Engineer: The target is molybdopterin-guanine dinucleotide biosynthesis protein B from Thiohalophilus sp.

Target sequence: MIEAPCPLLGFVGYSGSGKTTLLTQLIALLRERGYQLGVIKHAHHQFDIDYPGKDSYELRHAGASQMLVASQNRWALITETPLQNHDPQLEELIPKLDCDGLDLILVEGFKHAAYTKLEVYRDVVSHSPLYVDDPQIIALITELPTDIDAGLSLLDINNPPAIADFVEAFIQQNRG

Starting minibinder: MEEGETEEERRERLREFAKAVLHLLFKLLFKLARLIKALGGKDPEKVAEYKRLIEIAKAMKKYYIAIVRAQ

Analyst: All structures here, and all judgments of whether binding rises, falls or holds, are computed rather than measured.

Engineer: The first trial makes Leu22→Ser and Phe30→Tyr in the binder's first helix. Leu22 rests on target Val132, and Phe30 on target Tyr121, Asp123 and Leu144. Does the binder become less sticky?

Analyst: Yes, it is predicted to be less sticky, so the starting design remains the incumbent. Ser22 only grazes target Val132, and Tyr30 loses target Tyr121. Reduced hydrophobic contact at either position could be responsible.

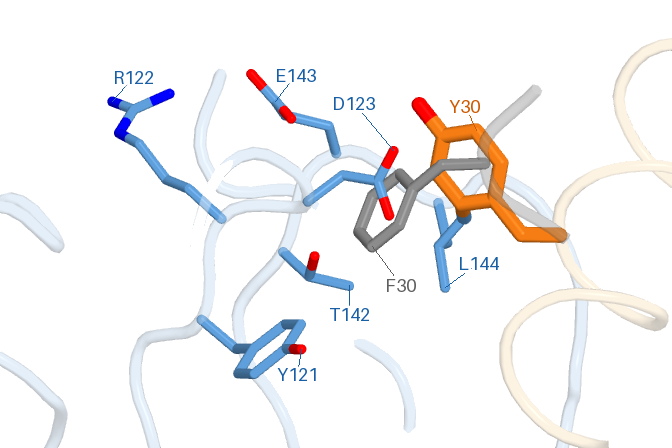
Phe30→Tyr is shown near target Tyr121, Asp123 and Leu144, with the old side chain gray, the new one orange and target residues blue. Only one of the repeated predictions is pictured each time, with dashes for its possible hydrogen bonds; the text follows the consensus of the predictions, so the two can differ.

Engineer: Binder Arg15 forms a salt bridge with target Asp133, while Ile65, in the second helix, touches target Tyr131 and Val132. Does Arg15→Asn with Ile65→Lys favour binding or disfavour it?

Analyst: The pair strongly disfavours predicted binding and is dropped. No reliable bound arrangement emerges. Placing a charge against a hydrophobic patch may hurt, but the mutations are not separated.

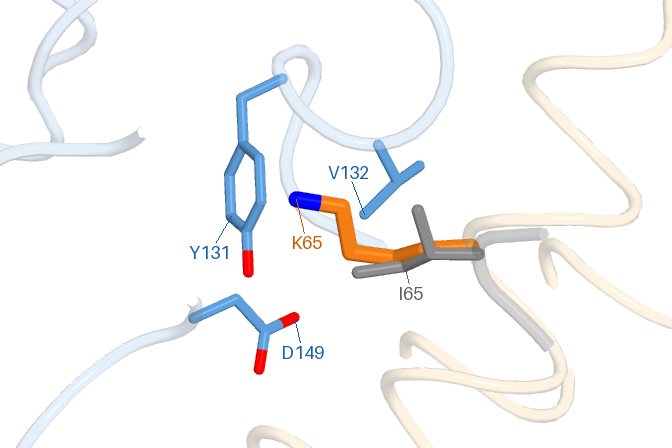
Ile65→Lys is overlaid on the earlier pose beside target Tyr131, Val132 and Asp149.

Engineer: Binder His23 hydrogen-bonds to the backbone of target Val125 and lies along the target's Ser126, His127 and Ser128. Does His23→Tyr improve or worsen binding?

Analyst: It improves predicted binding and is carried forward. Tyr23 loses the hydrogen bond but keeps the other loop contacts. Binder Lys27 gains a salt bridge to target Asp123, and binder Arg69 reaches target Pro135, so the benefit may lie in how the whole interface settles.

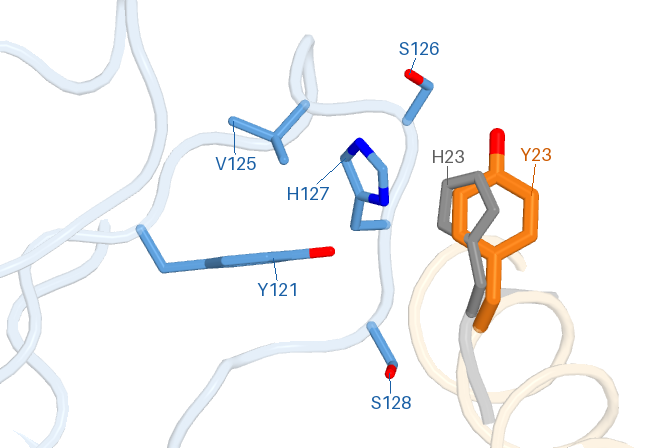
His23→Tyr is shown beside target Val125 through Ser128.

Engineer: Binder Phe26 sits against target Pro129 and Tyr131, Ala33 grazes target Leu144 and Pro145, and Arg69 hydrogen-bonds to the target backbone at Tyr131 and Val132. How would Phe26→Leu, Ala33→Ile and Arg69→Leu change engagement?

Analyst: They greatly weaken modelled engagement, and the incumbent stays. Without a trustworthy complex, the lost ring, added bulk and lost charge all remain possible causes.

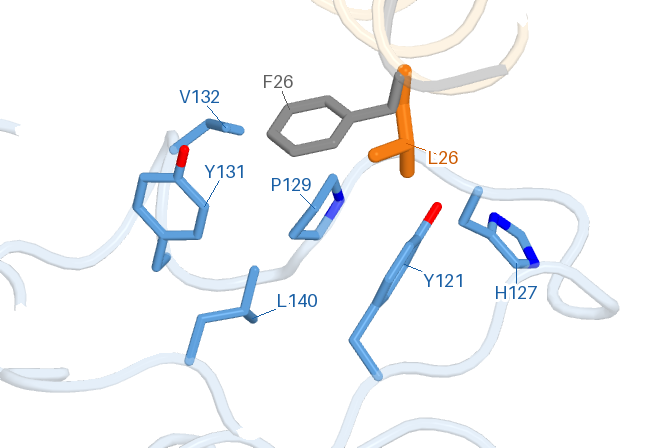
Phe26→Leu is overlaid on the earlier pose near target Pro129 and Tyr131.

Engineer: Next come Phe26→Trp, Lys58→Asn and Arg69→Met, changing two of those same residues plus Lys58, which brushes target Asp147. Is it true, as my colleague thinks, that this variant binds more poorly than the incumbent?

Analyst: Yes, far more poorly in the prediction, so it is discarded. Its placement is too uncertain for contacts to explain why, though it again removes both Phe26 and Arg69 from the binder.

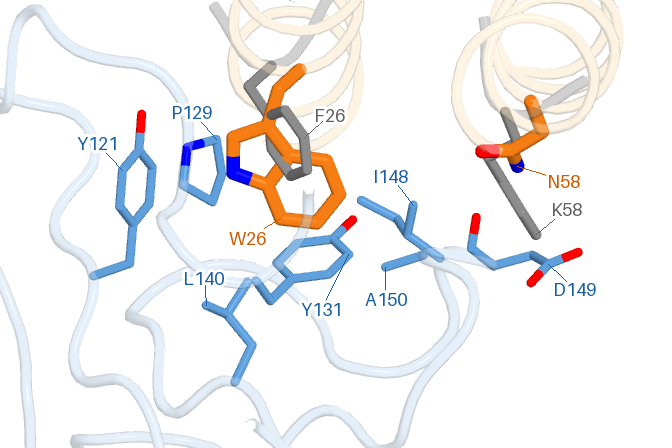
Phe26→Trp and Lys58→Asn are shown with target Pro129, Tyr131 and Ile148.

Engineer: Binder Lys27 holds target Asp123 by a salt bridge and a backbone hydrogen bond, and Lys61 pairs with target Asp149. With Lys27→Ile and Lys61→Arg, is the binder less sticky?

Analyst: Yes, it is predicted to be much less sticky, and neither is kept. There is no dependable docked structure. Arginine preserves charge while isoleucine cannot pair with aspartate, making Lys27→Ile the likelier cause.

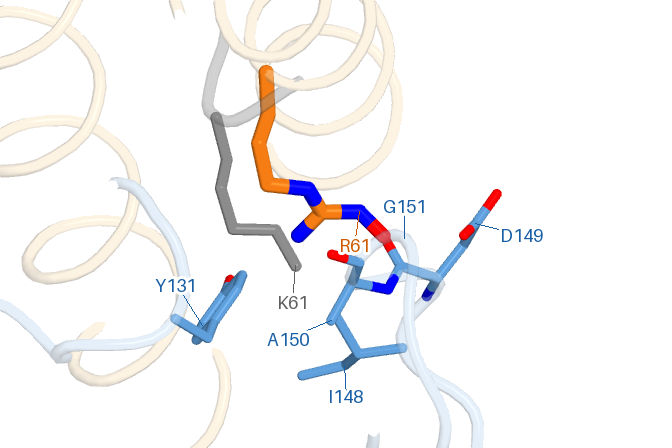
Lys61→Arg is shown near target Tyr131, Ile148 and Asp149.

Engineer: Binder Lys61 still pairs with target Asp149, whereas Lys62 has no lasting partner. Does Lys61→Ala with Lys62→Arg favour binding or disfavour it?

Analyst: The pair favours computed binding and joins the incumbent. Ala61 only skims target Ile148, but Arg62 lies against that residue and hydrogen-bonds to its backbone. Binder Phe26 also gains target Tyr121, Leu144 and Ile148. These additions plausibly outweigh the lost salt bridge.

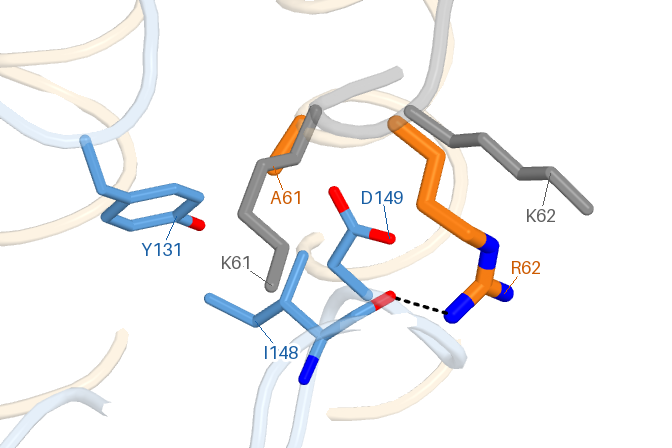
Lys61→Ala and Lys62→Arg are shown with target Tyr131, Ile148 and Asp149.

Engineer: Binder Leu22 and Ile65 both touch target Val132, and Ile65 also meets target Tyr131. Do Leu22→Val and Ile65→Thr improve or worsen binding?

Analyst: They improve predicted binding, and both are kept. Each still touches target Val132, while binder Phe26 gains target Leu140 and binder Leu29 trades target Ile148 for Leu144. Smaller branched side chains may let the helices settle while still covering the valine.

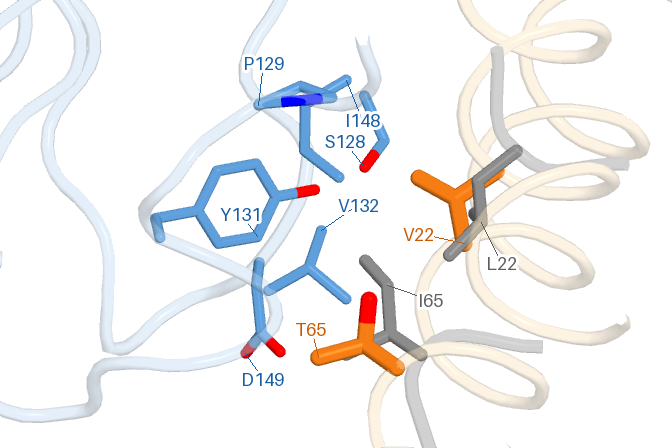
Ile65→Thr and Leu22→Val are shown around target Tyr131 and Val132.

Engineer: Binder Phe26 now nestles among target Tyr121, Pro129, Tyr131, Leu140, Leu144 and Ile148, and Val68 meets target Val132 and Asp133. How would Phe26→Leu with Val68→Ala change engagement?

Analyst: It weakens predicted engagement, so the incumbent stands. Leu26 retains only target Tyr121 and Pro129, and Ala68 scarcely reaches target Val132. The smaller residues probably leave hydrophobic surface uncovered.

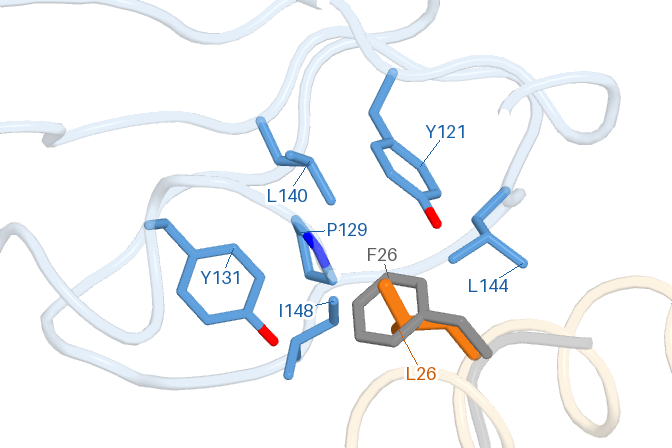
Phe26→Leu is shown among target Tyr121, Pro129, Tyr131 and Leu140.

Engineer: Binder Arg15 pairs with target Asp133, and Arg69 bonds to the target backbone at Tyr131 and Val132. My colleague expects poorer binding from Arg15→Lys with Arg69→Phe. Is that so?

Analyst: Yes, computed binding is far poorer, and the pair is rejected. Lys15 keeps the salt bridge. Phe69 touches target Val132, Asp134 and Pro135 but loses the hydrogen bonds. An uncharged ring probably suits this acidic helix end badly.

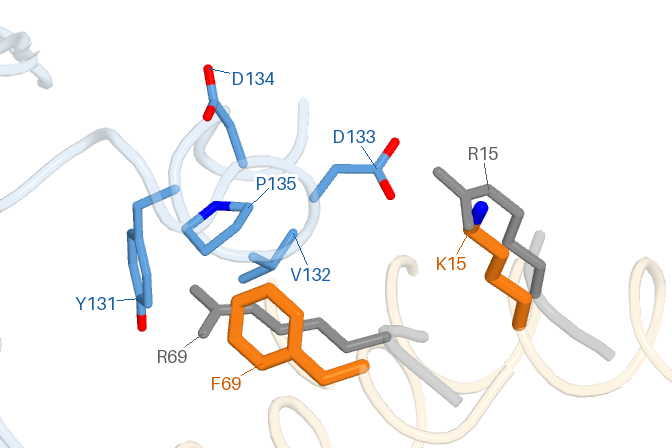
Arg69→Phe and Arg15→Lys are shown beside target Tyr131 through Pro135.

Engineer: Binder Tyr23 lines target Ser126 through Ser128, and Val68 touches target Val132 and Asp133. Do Tyr23→Lys and Val68→Ile make the binder less sticky?

Analyst: No, it is predicted to be about equally sticky, so the incumbent stays. Both positions keep their contacts, and Lys23 adds a hydrogen bond to the backbone of target Ser126. This loop apparently does not require an aromatic partner.

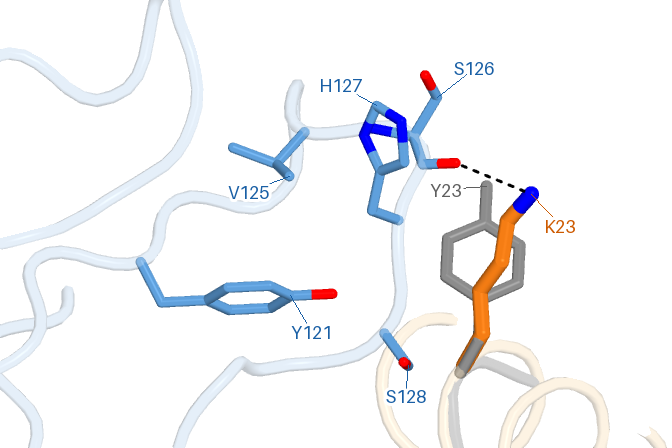
Tyr23→Lys is shown along target Ser126, His127 and Ser128.

Engineer: Binder Arg34 pairs with target Asp123, Lys51 has no stable contact, and Lys58 hydrogen-bonds to target Thr146 and Asp147 while touching target Ile148. Do Arg34→Lys, Lys51→Arg and Lys58→Met favour binding or disfavour it?

Analyst: They favour modelled binding, and all are carried forward. Lys34 keeps its salt bridge, Arg51 forms one with target Asp147, and Met58 rests on target Ile148 and Ala150. Binder Ile54 also gains target Pro145 and Ile148. Charge pairing and hydrophobic cover may both help on this loop.

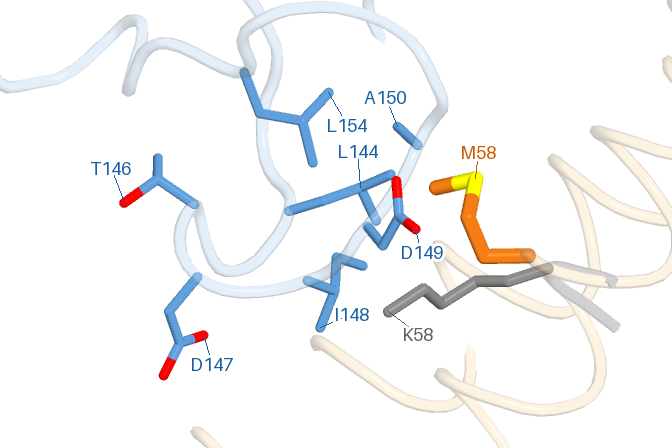
Lys58→Met is shown near target Asp147, Ile148 and Ala150.

Engineer: Binder Arg15 and Arg51 form salt bridges with target Asp133 and Asp147, respectively. Do Arg15→Ala and Arg51→Tyr improve or worsen binding?

Analyst: Neither; the prediction looks neutral, and the arginines stay. Ala15 loses steady contact, and Tyr51 leans on target Pro145. Both bridges seem dispensable, though new packing may compensate.

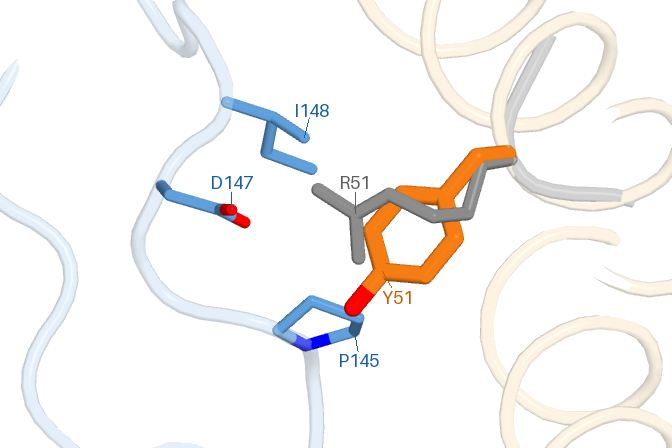
Arg51→Tyr is shown with target Pro145, Asp147 and Ile148.

Engineer: Binder Leu29 touches target Leu144, and Ile67 has no consistent target partner. How would Leu29→Met with Ile67→Val change engagement?

Analyst: It leaves predicted engagement essentially unchanged and is not adopted. Met29 still meets target Leu144, suggesting that either hydrophobic side chain serves.

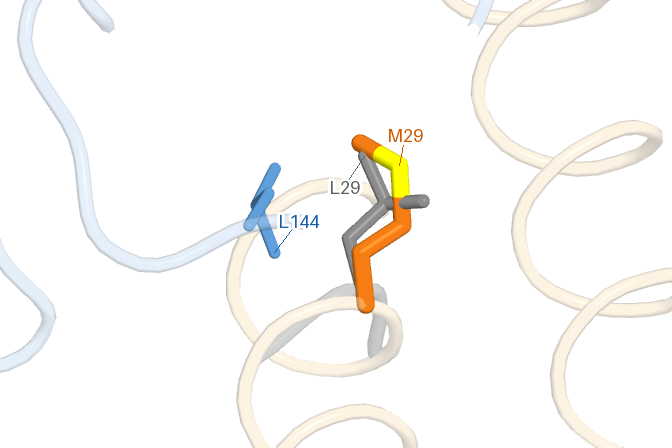
Leu29→Met is shown beside target Leu144.

Engineer: Binder Arg62 now holds target Asp149 by a salt bridge and a backbone hydrogen bond, and touches target Ala150. Does Arg62→Tyr bind more poorly, as my colleague suspects?

Analyst: No, computed binding is comparable, and the incumbent remains. Tyr62 exchanges those interactions for contact with target Gly151. The contacts do not explain why this costs so little.

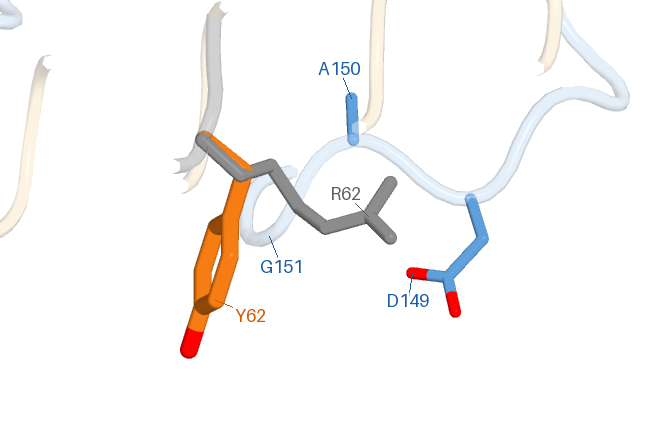
Arg62→Tyr is shown near target Asp149, Ala150 and Gly151.

Engineer: Binder Val68 touches target Val132 and Asp133, while Arg69 bonds to the nearby backbone and meets target Pro135. With Val68→Ile and Arg69→Lys, is the binder less sticky?

Analyst: No, it is expected to be about as sticky, and neither is kept. Both new residues contact only target Val132. Since Lys69 lacks the hydrogen bonds, positive charge may matter more here than those bonds.

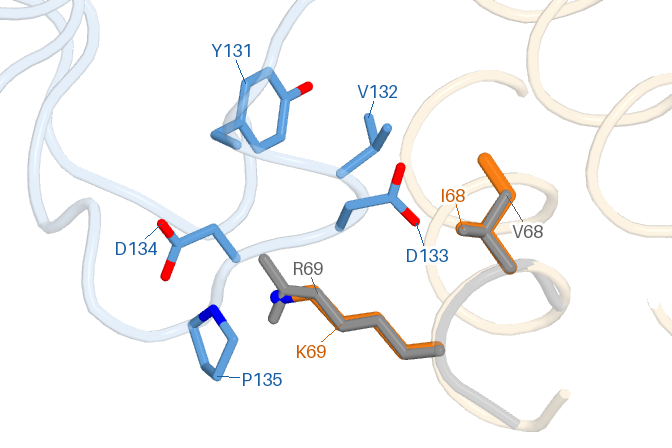
Arg69→Lys and Val68→Ile are shown beside target Tyr131 through Pro135.

Engineer: Which design is best overall?

Analyst: The incumbent, carrying Leu22→Val, His23→Tyr, Arg34→Lys, Lys51→Arg, Lys58→Met, Lys61→Ala, Lys62→Arg and Ile65→Thr. It is predicted to bind far better than the start, with a confidently modelled interface.

Final sequence: MEEGETEEERRERLREFAKAVVYLLFKLLFKLAKLIKALGGKDPEKVAEYRRLIEIAMAMARYYTAIVRAQ

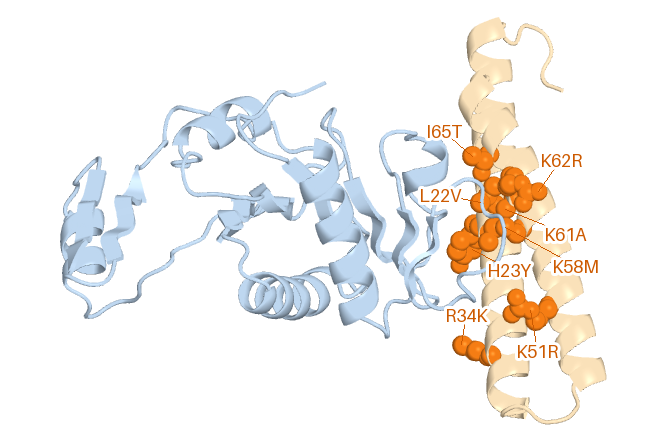
The final complex shows the target in pale blue and the binder in pale orange, with side chains that differ from the start as orange spheres.

Engineer: What does this target want from a binder?

Analyst: The predictions favour a hydrophobic centre bordered by positive charges. On the binder's first helix, Phe26 and Phe30 cover the target surface around Tyr121 and Leu144, helped by leucine or methionine at 29. Tyrosine at 23 outperforms histidine, and lysine appears to serve too. Binder Val22, Thr65 and valine or isoleucine at 68 surround target Val132, while binder Ile54 and Met58 cover target Ile148.

Among the binder's charges, the predictions most favour keeping Lys27 beside target Asp123, and arginine or lysine at 69 beside the target's short helix. The salt bridges from binder positions 15, 51 and 62 look replaceable.

They disfavour binders that replace Phe26, make 27 or 69 hydrophobic, put lysine at 65, or shrink 22 to serine or 68 to alanine. Each of those mutations comes with others, so the individual warnings are inferences.